The target is lipopolysaccharide core heptose(I) kinase RfaP from Anaerohalosphaera lusitana, possibly a single domain of it.

Target sequence: MLAEHDLNAPPVVAVGELKLGPFVLENFTFTEAVNHAPDLYEHVQAFAKSSSHLERRSFIEQLGETIGRMHATNISHGDLRPGNVLARKTDDRWQFFFLDNERTRKYMRIPRKLILKNLVQINMLHSDVLSSTDRMRFFKAYLRSNPKLVPERKLIARKSAQRTAERLNKKKHK

Starting nanobody, numbered sequentially rather than by an antibody scheme: QVQLQESGGGLVQAGGSLRLSCAASGNTVGEHNYGWYRQAPGKEREFVAAIFASGSTLYADSVKGRFTISRDNAKNTVYLQMNSLKPEDTAVYYCASIDIEYWGQGTQVTVSS

Modelled complex:
Amino acid sequence: MLAEHDLNAPPVVAVGELKLGPFVLENFTFTEAVNHAPDLYEHVQAFAKSSSHLERRSFIEQLGETIGRMHATNISHGDLRPGNVLARKTDDRWQFFFLDNERTRKYMRIPRKLILKNLVQINMLHSDVLSSTDRMRFFKAYLRSNPKLVPERKLIARKSAQRTAERLNKKKHK
Amino acid sequence: QVQLQESGGGLVQAGGSLRLSCAASGNTVGEHNYGWYRQAPGKEREFVAAIFASGSTLYADSVKGRFTISRDNAKNTVYLQMNSLKPEDTAVYYCASIDIEYWGQGTQVTVSS
């Protein structure tokens, strides 16, 4: 499904069927391909320790473009949280691999509620790791690849930011 | 700095055709994402079609099979070929450079029944 819509990611559905936790011990060749790609939590933590602002910016923008292209082709990921997205750099470009695709669906027209859900899910990172500037860069890149939403950009940005902040705040108080 | 000028709008009968042009200055059409949007009276602006720097295209469901977006890099121009026009296609059509959020002034398309 994802590979047929001119996305820059490789055939993610085949890779996404192998979850890192439960299947690490079962297939060396297939597990090796997946095990060489850290998830988004690991990448963002590494960027917090690194001084490479250019690489961090490039990563965030390419992630935004990739998710934007997914939604532009009316595909909603069933559970688009940072732990379900792997990434590696090849030839100065980031490749993204989407795990847990059993509930990933292609729609005739993706509902706005599911777009907002995915945007909030991918933004569930603490603000001391990901700045408001980083989140803005993500969303601008997202819109570049999902031009259908440009007329609604202010509404979607406001709702996404509010929901993300509410969820992050609830986690702090627990 | 980026300027976009639409042209080619007008009055046409249902079933007819028009070709819109968007002449760009201040950036290179082939290196950026461009789109056409439209706004009917009393309605919000809506997406029509996009052409990406890669050459890939994307269409709104309401225009698929009838409209074709293209570009001519030598003329630095983006086109929208509109065939099988319907009265519901009546709107002001805007060209946009999506990457940098520049908009043209718009061109009126009126489709009579």

Every structure and outcome here is a computed prediction, not a laboratory measurement.

## Step 1: positions 33, 52 and 56

Problem: Does the starting binder gain or lose predicted affinity with Asn33 to Ala, Phe52 to Gly and Ser56 to Lys?

Solution: It loses a great deal, and cannot be placed reliably on the target. In the starting design, Asn33 (CDR1) hydrogen-bonds to the backbone of target Arg144, Phe52 (CDR2) rests against target Ser145 and Pro147, and Ser56 (CDR2) has no lasting contact. Removing two interface side chains is plausibly costly, but the three effects cannot be separated.

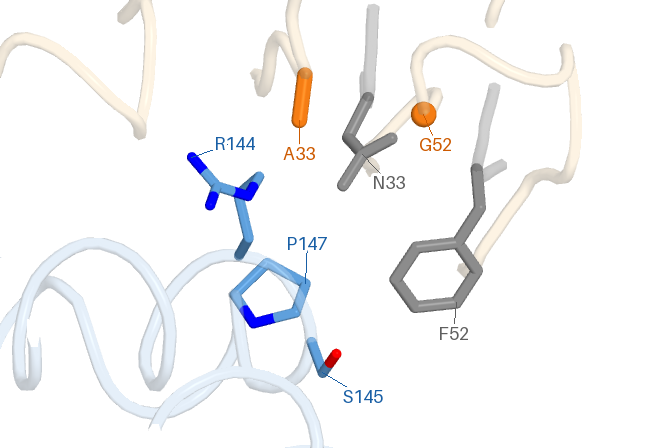
Phe52 to Gly and Asn33 to Ala beside target Arg144, Ser145 and Pro147, with old side chains gray, new ones orange and target residues blue. Each close-up shows one of several predicted models, with close polar atoms joined by dashes; a bond that most other predictions lack is treated as absent in the text.

## Step 2: positions 59 and 98

Problem: Are Tyr59 to Glu and Ile98 to Ser together predicted to favor binding?

Solution: No, they are strongly unfavorable, leaving no dependable pose. Tyr59 (CDR2) only grazes target Lys148, whereas Ile98 (CDR3) packs against target Arg144 and Pro147. Small, polar serine may give up that nonpolar packing, though the glutamate could also contribute.

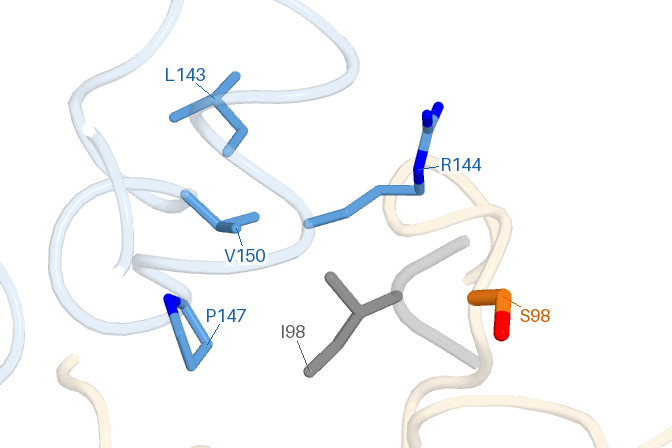
Ile98 to Ser, laid onto the earlier pose, with target Leu143, Arg144, Pro147 and Val150.

## Step 3: position 33

Problem: True or false: Asn33 to Asp weakens predicted binding.

Solution: True, greatly, and the binding mode becomes uncertain. Aspartate has nearly the shape of asparagine but is charged and cannot donate a side-chain hydrogen bond. It may therefore be a poor partner for the backbone of target Arg144, despite that residue's positive side chain.

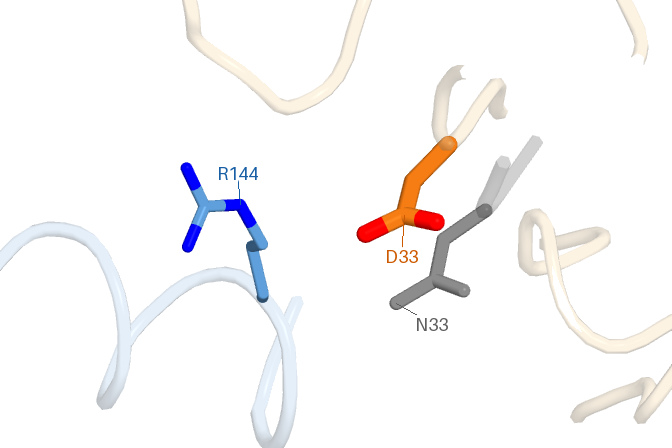
Asn33 to Asp beside target Arg144.

## Step 4: positions 33, 50 and 98

Problem: Is the binder expected to bind better with Asn33 to Asp, Ala50 to Ile and Ile98 to Val?

Solution: No, far worse, again without a trustworthy pose. Ala50 (CDR2) and Ile98 both lie against target Pro147 in the starting design, which remains the current lead. Asp33 is damaging enough alone, so little can be inferred about the other two substitutions.

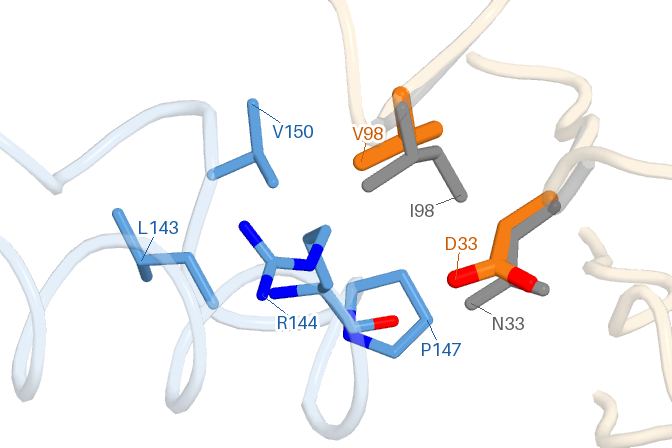
Ile98 to Val and Asn33 to Asp, laid onto the earlier pose, with target Leu143, Arg144, Pro147 and Val150.

## Step 5: positions 32 and 33

Problem: Does predicted affinity rise or fall with His32 to Asp and Asn33 to Thr?

Solution: It rises, and this variant becomes the current lead. Thr33 keeps the hydrogen bond to the backbone of target Arg144 and adds packing on Arg144 and Pro147, plausibly because it offers both a hydroxyl and a methyl group. Asp32 brushes target Arg144, where histidine has no consistent contact.

Binder Asp99 also gains a salt bridge to target Arg144, and Ile98 trades target Pro147 for Val150. This step alone cannot divide the credit.

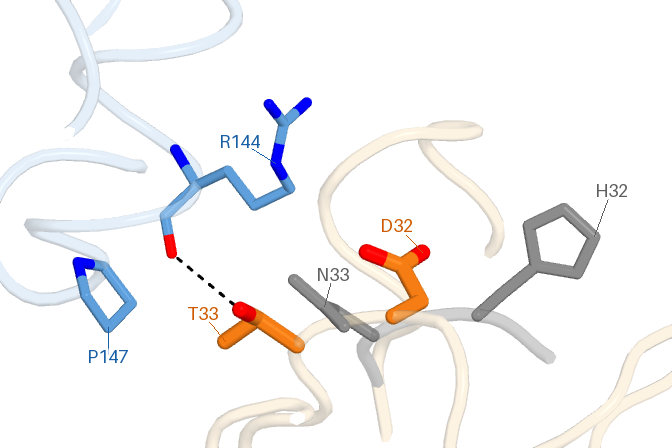
Asn33 to Thr and His32 to Asp with target Arg144 and Pro147.

## Step 6: position 56

Problem: Is Ser56 to Lys a favorable change for modelled binding?

Solution: No, it is strongly unfavorable. Ser56 lightly touches target Arg69 in the current lead, while lysine settles on no partner. A positive charge near that arginine may be unwelcome, but the contacts alone do not explain so large a drop.

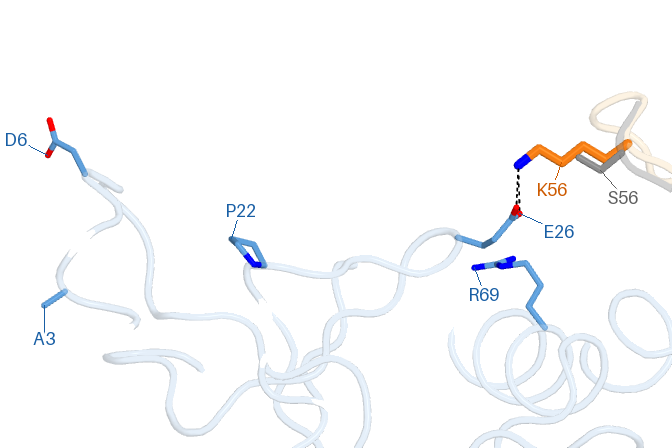
Ser56 to Lys with target Ala3, Asp6, Pro22, Glu26 and Arg69.

## Step 7: positions 29, 31 and 99

Problem: True or false: Val29 to Leu, Glu31 to Gly and Asp99 to Gly make a weaker predicted binder.

Solution: False, it becomes stronger, and all three enter the current lead. In CDR1, position 29 stays off the target and Gly31 newly grazes target Arg144. In CDR3, Gly99 gives up the aspartate's packing and salt bridge with target Arg144, only skimming it and Lys140. Binder Thr33 also loses its packing on target Pro147.

These contacts do not explain the gain. The glycines may let the loops settle around target Arg144, but no substitution is isolated.

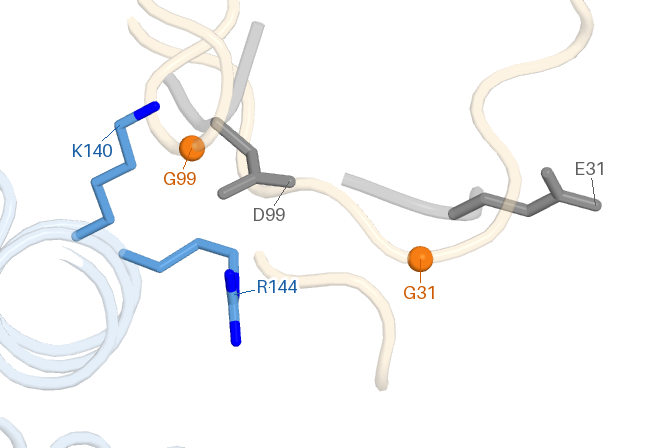
Asp99 to Gly and Glu31 to Gly with target Lys140 and Arg144.

## Step 8: position 33

Problem: Does the binder bind better in the model with Thr33 to Asn?

Solution: No, far worse. Asparagine retains the hydrogen bond to the backbone of target Arg144 but not the packing on that residue, and binder Ile98 loses a contact with target Leu143. This reversal isolates threonine's value and suggests that its compact, branched shape matters alongside the hydrogen bond.

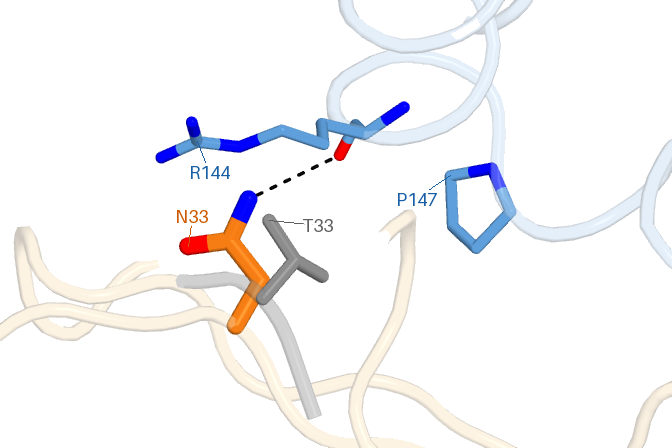
Thr33 to Asn with target Arg144 and Pro147.

## Step 9: position 52

Problem: Does the Phe52 to Tyr variant gain or lose predicted affinity?

Solution: It gains, and becomes the current lead. The ring still lies against target Ser145 and Pro147. Tyrosine also packs on target Arg69 and hydrogen-bonds to both Arg69 and the backbone of Ser145. The added hydroxyl apparently reaches polar partners without disturbing the ring's fit.

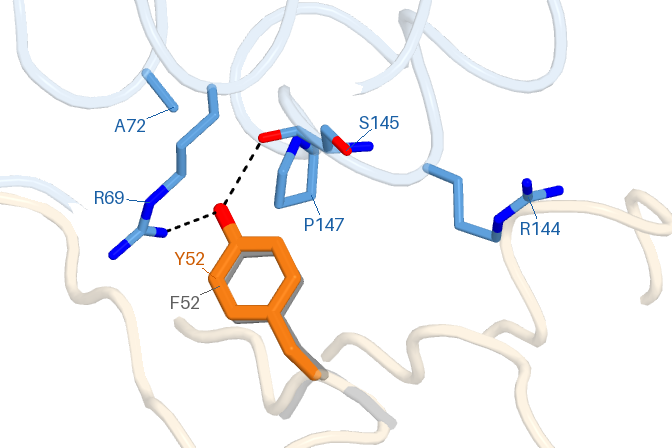
Phe52 to Tyr with target Arg69, Ala72, Arg144, Ser145 and Pro147.

## Step 10: positions 32, 50 and 101

Problem: Are Asp32 to Tyr, Ala50 to Ser and Glu101 to Gly expected to help binding?

Solution: No, together they are very harmful. Tyr32 loses the light touch on target Arg144, while Ser50 still packs on target Pro147. Gly101 (CDR3) removes the salt bridge to target Arg153, and binder Ile98 comes away from target Leu143 and Val150. The lost charge pair and looser CDR3 packing are plausible causes, though neither is tested separately.

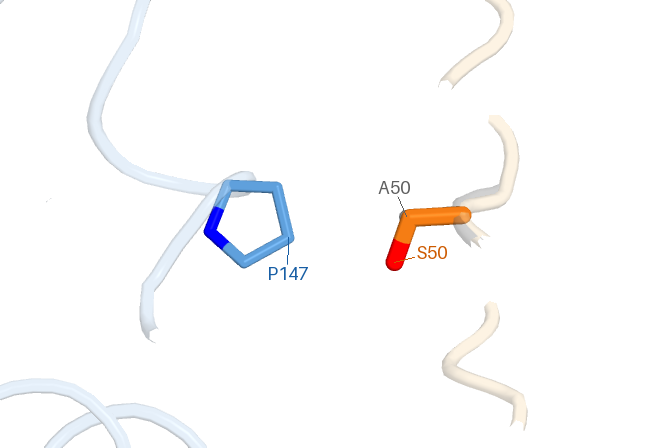
Ala50 to Ser beside target Pro147.

## Step 11: positions 33, 52 and 98

Problem: True or false: Thr33 to Trp, Tyr52 to Phe and Ile98 to Thr weaken computed binding.

Solution: True, by a wide margin. Trp33 hydrogen-bonds to the backbone of target Leu143 and Arg144 and spreads over Arg144, Pro147 and Val150. However, Phe52 forfeits target Arg69 and the hydrogen bond to Ser145, and Thr98 keeps target Arg144 but loses Leu143 and Val150. Wider contact at one position does not rescue the combination.

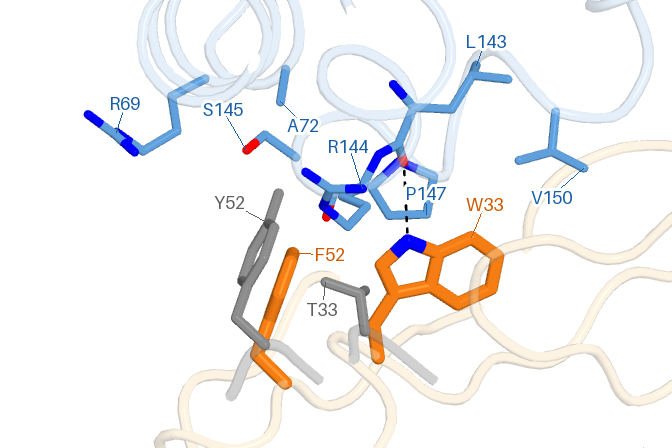
Tyr52 to Phe and Thr33 to Trp with target Arg69, Ala72, Leu143, Arg144, Ser145, Pro147 and Val150.

## Step 12: position 59

Problem: Is binding predicted to improve with Tyr59 to Gln?

Solution: No, it stays about the same, and the current lead keeps tyrosine. Neither side chain engages the target steadily, which probably explains why this uncharged replacement is tolerated.

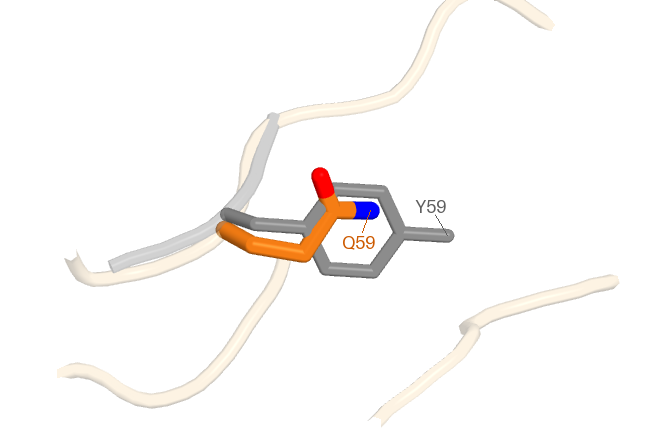
Tyr59 to Gln, with no target residue close enough to draw.

## Step 13: positions 50, 59 and 99

Problem: Does the binder gain or lose modelled affinity with Ala50 to Glu, Tyr59 to Asp and Gly99 to Asp?

Solution: It loses heavily, and no reliable pose emerges. Glu50 puts a long, charged side chain where alanine meets target Pro147, a plausible mismatch. Position 59 has no firm contact to lose, and Asp99, replacing a glycine close to target Lys140 and Arg144, is compatible with earlier leads. The cause remains unassigned.

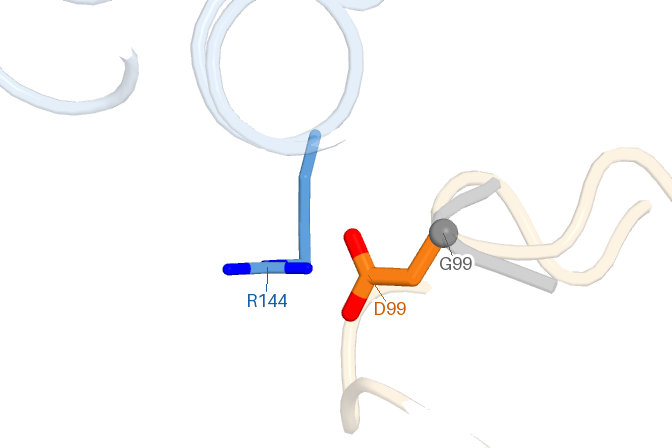
Gly99 to Asp, laid onto the earlier pose, beside target Arg144.

## Step 14: position 31

Problem: Is Gly31 to Ile favorable for predicted binding?

Solution: No, it is unfavorable. Isoleucine loses glycine's faint contact with target Arg144, and binder Thr33 stops packing on that residue. A bulky, branched side chain may alter how CDR1 sits, so even a peripheral position can matter.

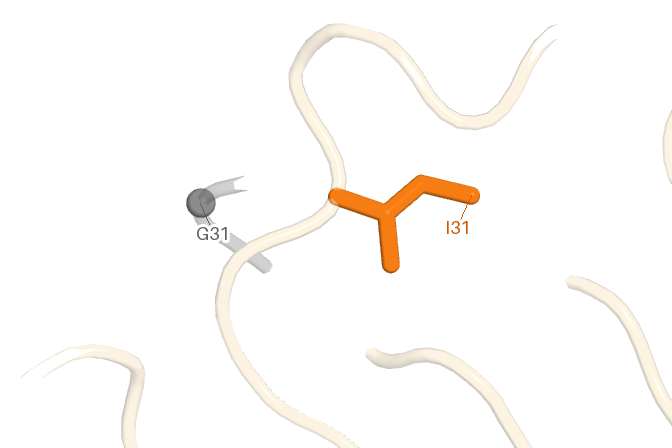
Gly31 to Ile, with the old binder laid onto the new pose and no target residue close enough to draw.

## Step 15: positions 33, 54 and 58

Problem: True or false: Thr33 to Asp, Ser54 to Ile and Leu58 to Asp lower expected affinity.

Solution: True, sharply, and the complex cannot be modelled with confidence. Asp33, already harmful alone in step 3, replaces the threonine at target Arg144. In CDR2, Ser54 has no regular partner, but Leu58 packs on target Pro147 and Lys148, a nonpolar role that aspartate probably fills poorly. Their separate effects are unknown.

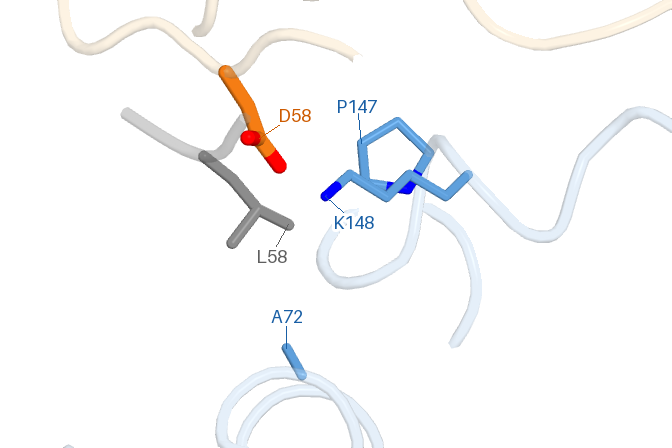
Leu58 to Asp with target Ala72, Pro147 and Lys148.

## Step 16: position 33

Problem: Is the binder predicted to bind better with Thr33 to Trp alone?

Solution: No, far worse, and the pose moves. Tryptophan covers target Arg144, Pro147 and Val150 but loses the backbone hydrogen bond. Binder Asp32 gains packing and a salt bridge with target Arg144. Binder Tyr52 stops packing on target Arg69 and Ser145, and its backbone hydrogen bond switches from Ser145 to Arg144. The large ring seems to fit only at its neighbors' expense.

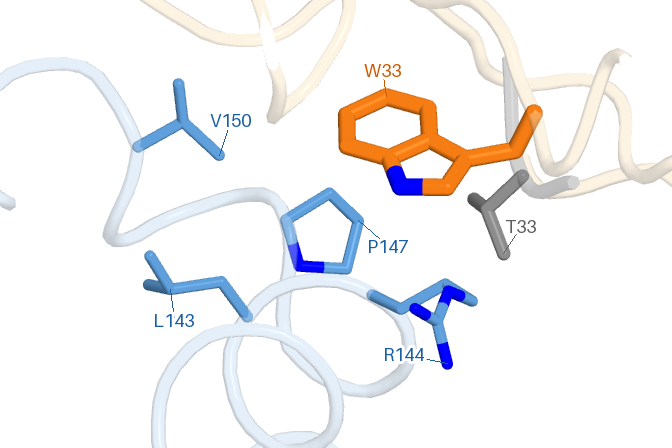
Thr33 to Trp with target Leu143, Arg144, Pro147 and Val150.

## What the predictions favor

The best design is the lead from step 9, carrying Val29 to Leu, Glu31 to Gly, His32 to Asp, Asn33 to Thr, Phe52 to Tyr and Asp99 to Gly. Its interface is confidently modelled, and its predicted binding is far better than at the start.

Final sequence: QVQLQESGGGLVQAGGSLRLSCAASGNTLGGDTYGWYRQAPGKEREFVAAIYASGSTLYADSVKGRFTISRDNAKNTVYLQMNSLKPEDTAVYYCASIGIEYWGQGTQVTVSS

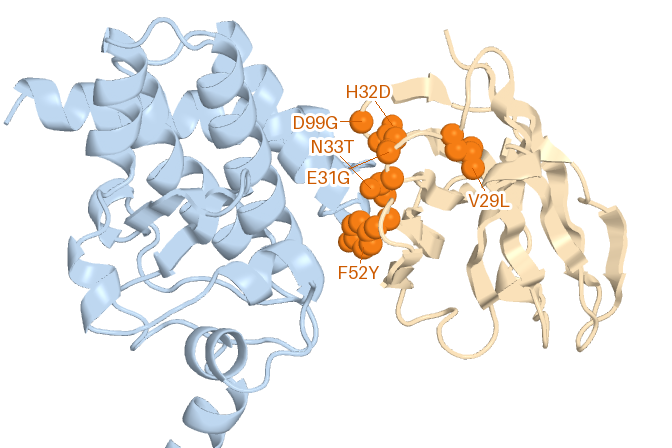
The whole final complex, with the target pale blue, the binder pale orange and side chains that differ from the start as orange spheres.

The predictions favor a binder that wraps the largely helical target stretch from Leu143 to Arg153. The clearest preferences are threonine at binder position 33, to hydrogen-bond and pack at target Arg144, and tyrosine at 52, to link target Arg69, Ser145 and Pro147. Glycine at 31 does better than isoleucine, while glycine at 99 is supported only in combination.

Nonpolar and aromatic side chains supply much of the rest, though none of these is tested alone. Binder Ala50, Leu58 and framework Phe47 surround target Pro147, while Ile98 covers target Leu143, Arg144 and Val150. Framework Tyr37 and Trp103 also meet target Val150, and Tyr37 hydrogen-bonds to the backbone of target Pro147. Binder Glu101 and Asp61 form salt bridges with target Arg153 and Arg109, respectively.

The predictions argue against aspartate, asparagine or tryptophan at binder position 33 and lysine at 56, and more tentatively against polar replacements at 50, 58 and 98. Although this target surface is rich in arginine and lysine, adding acidic residues is no general route to better predicted binding.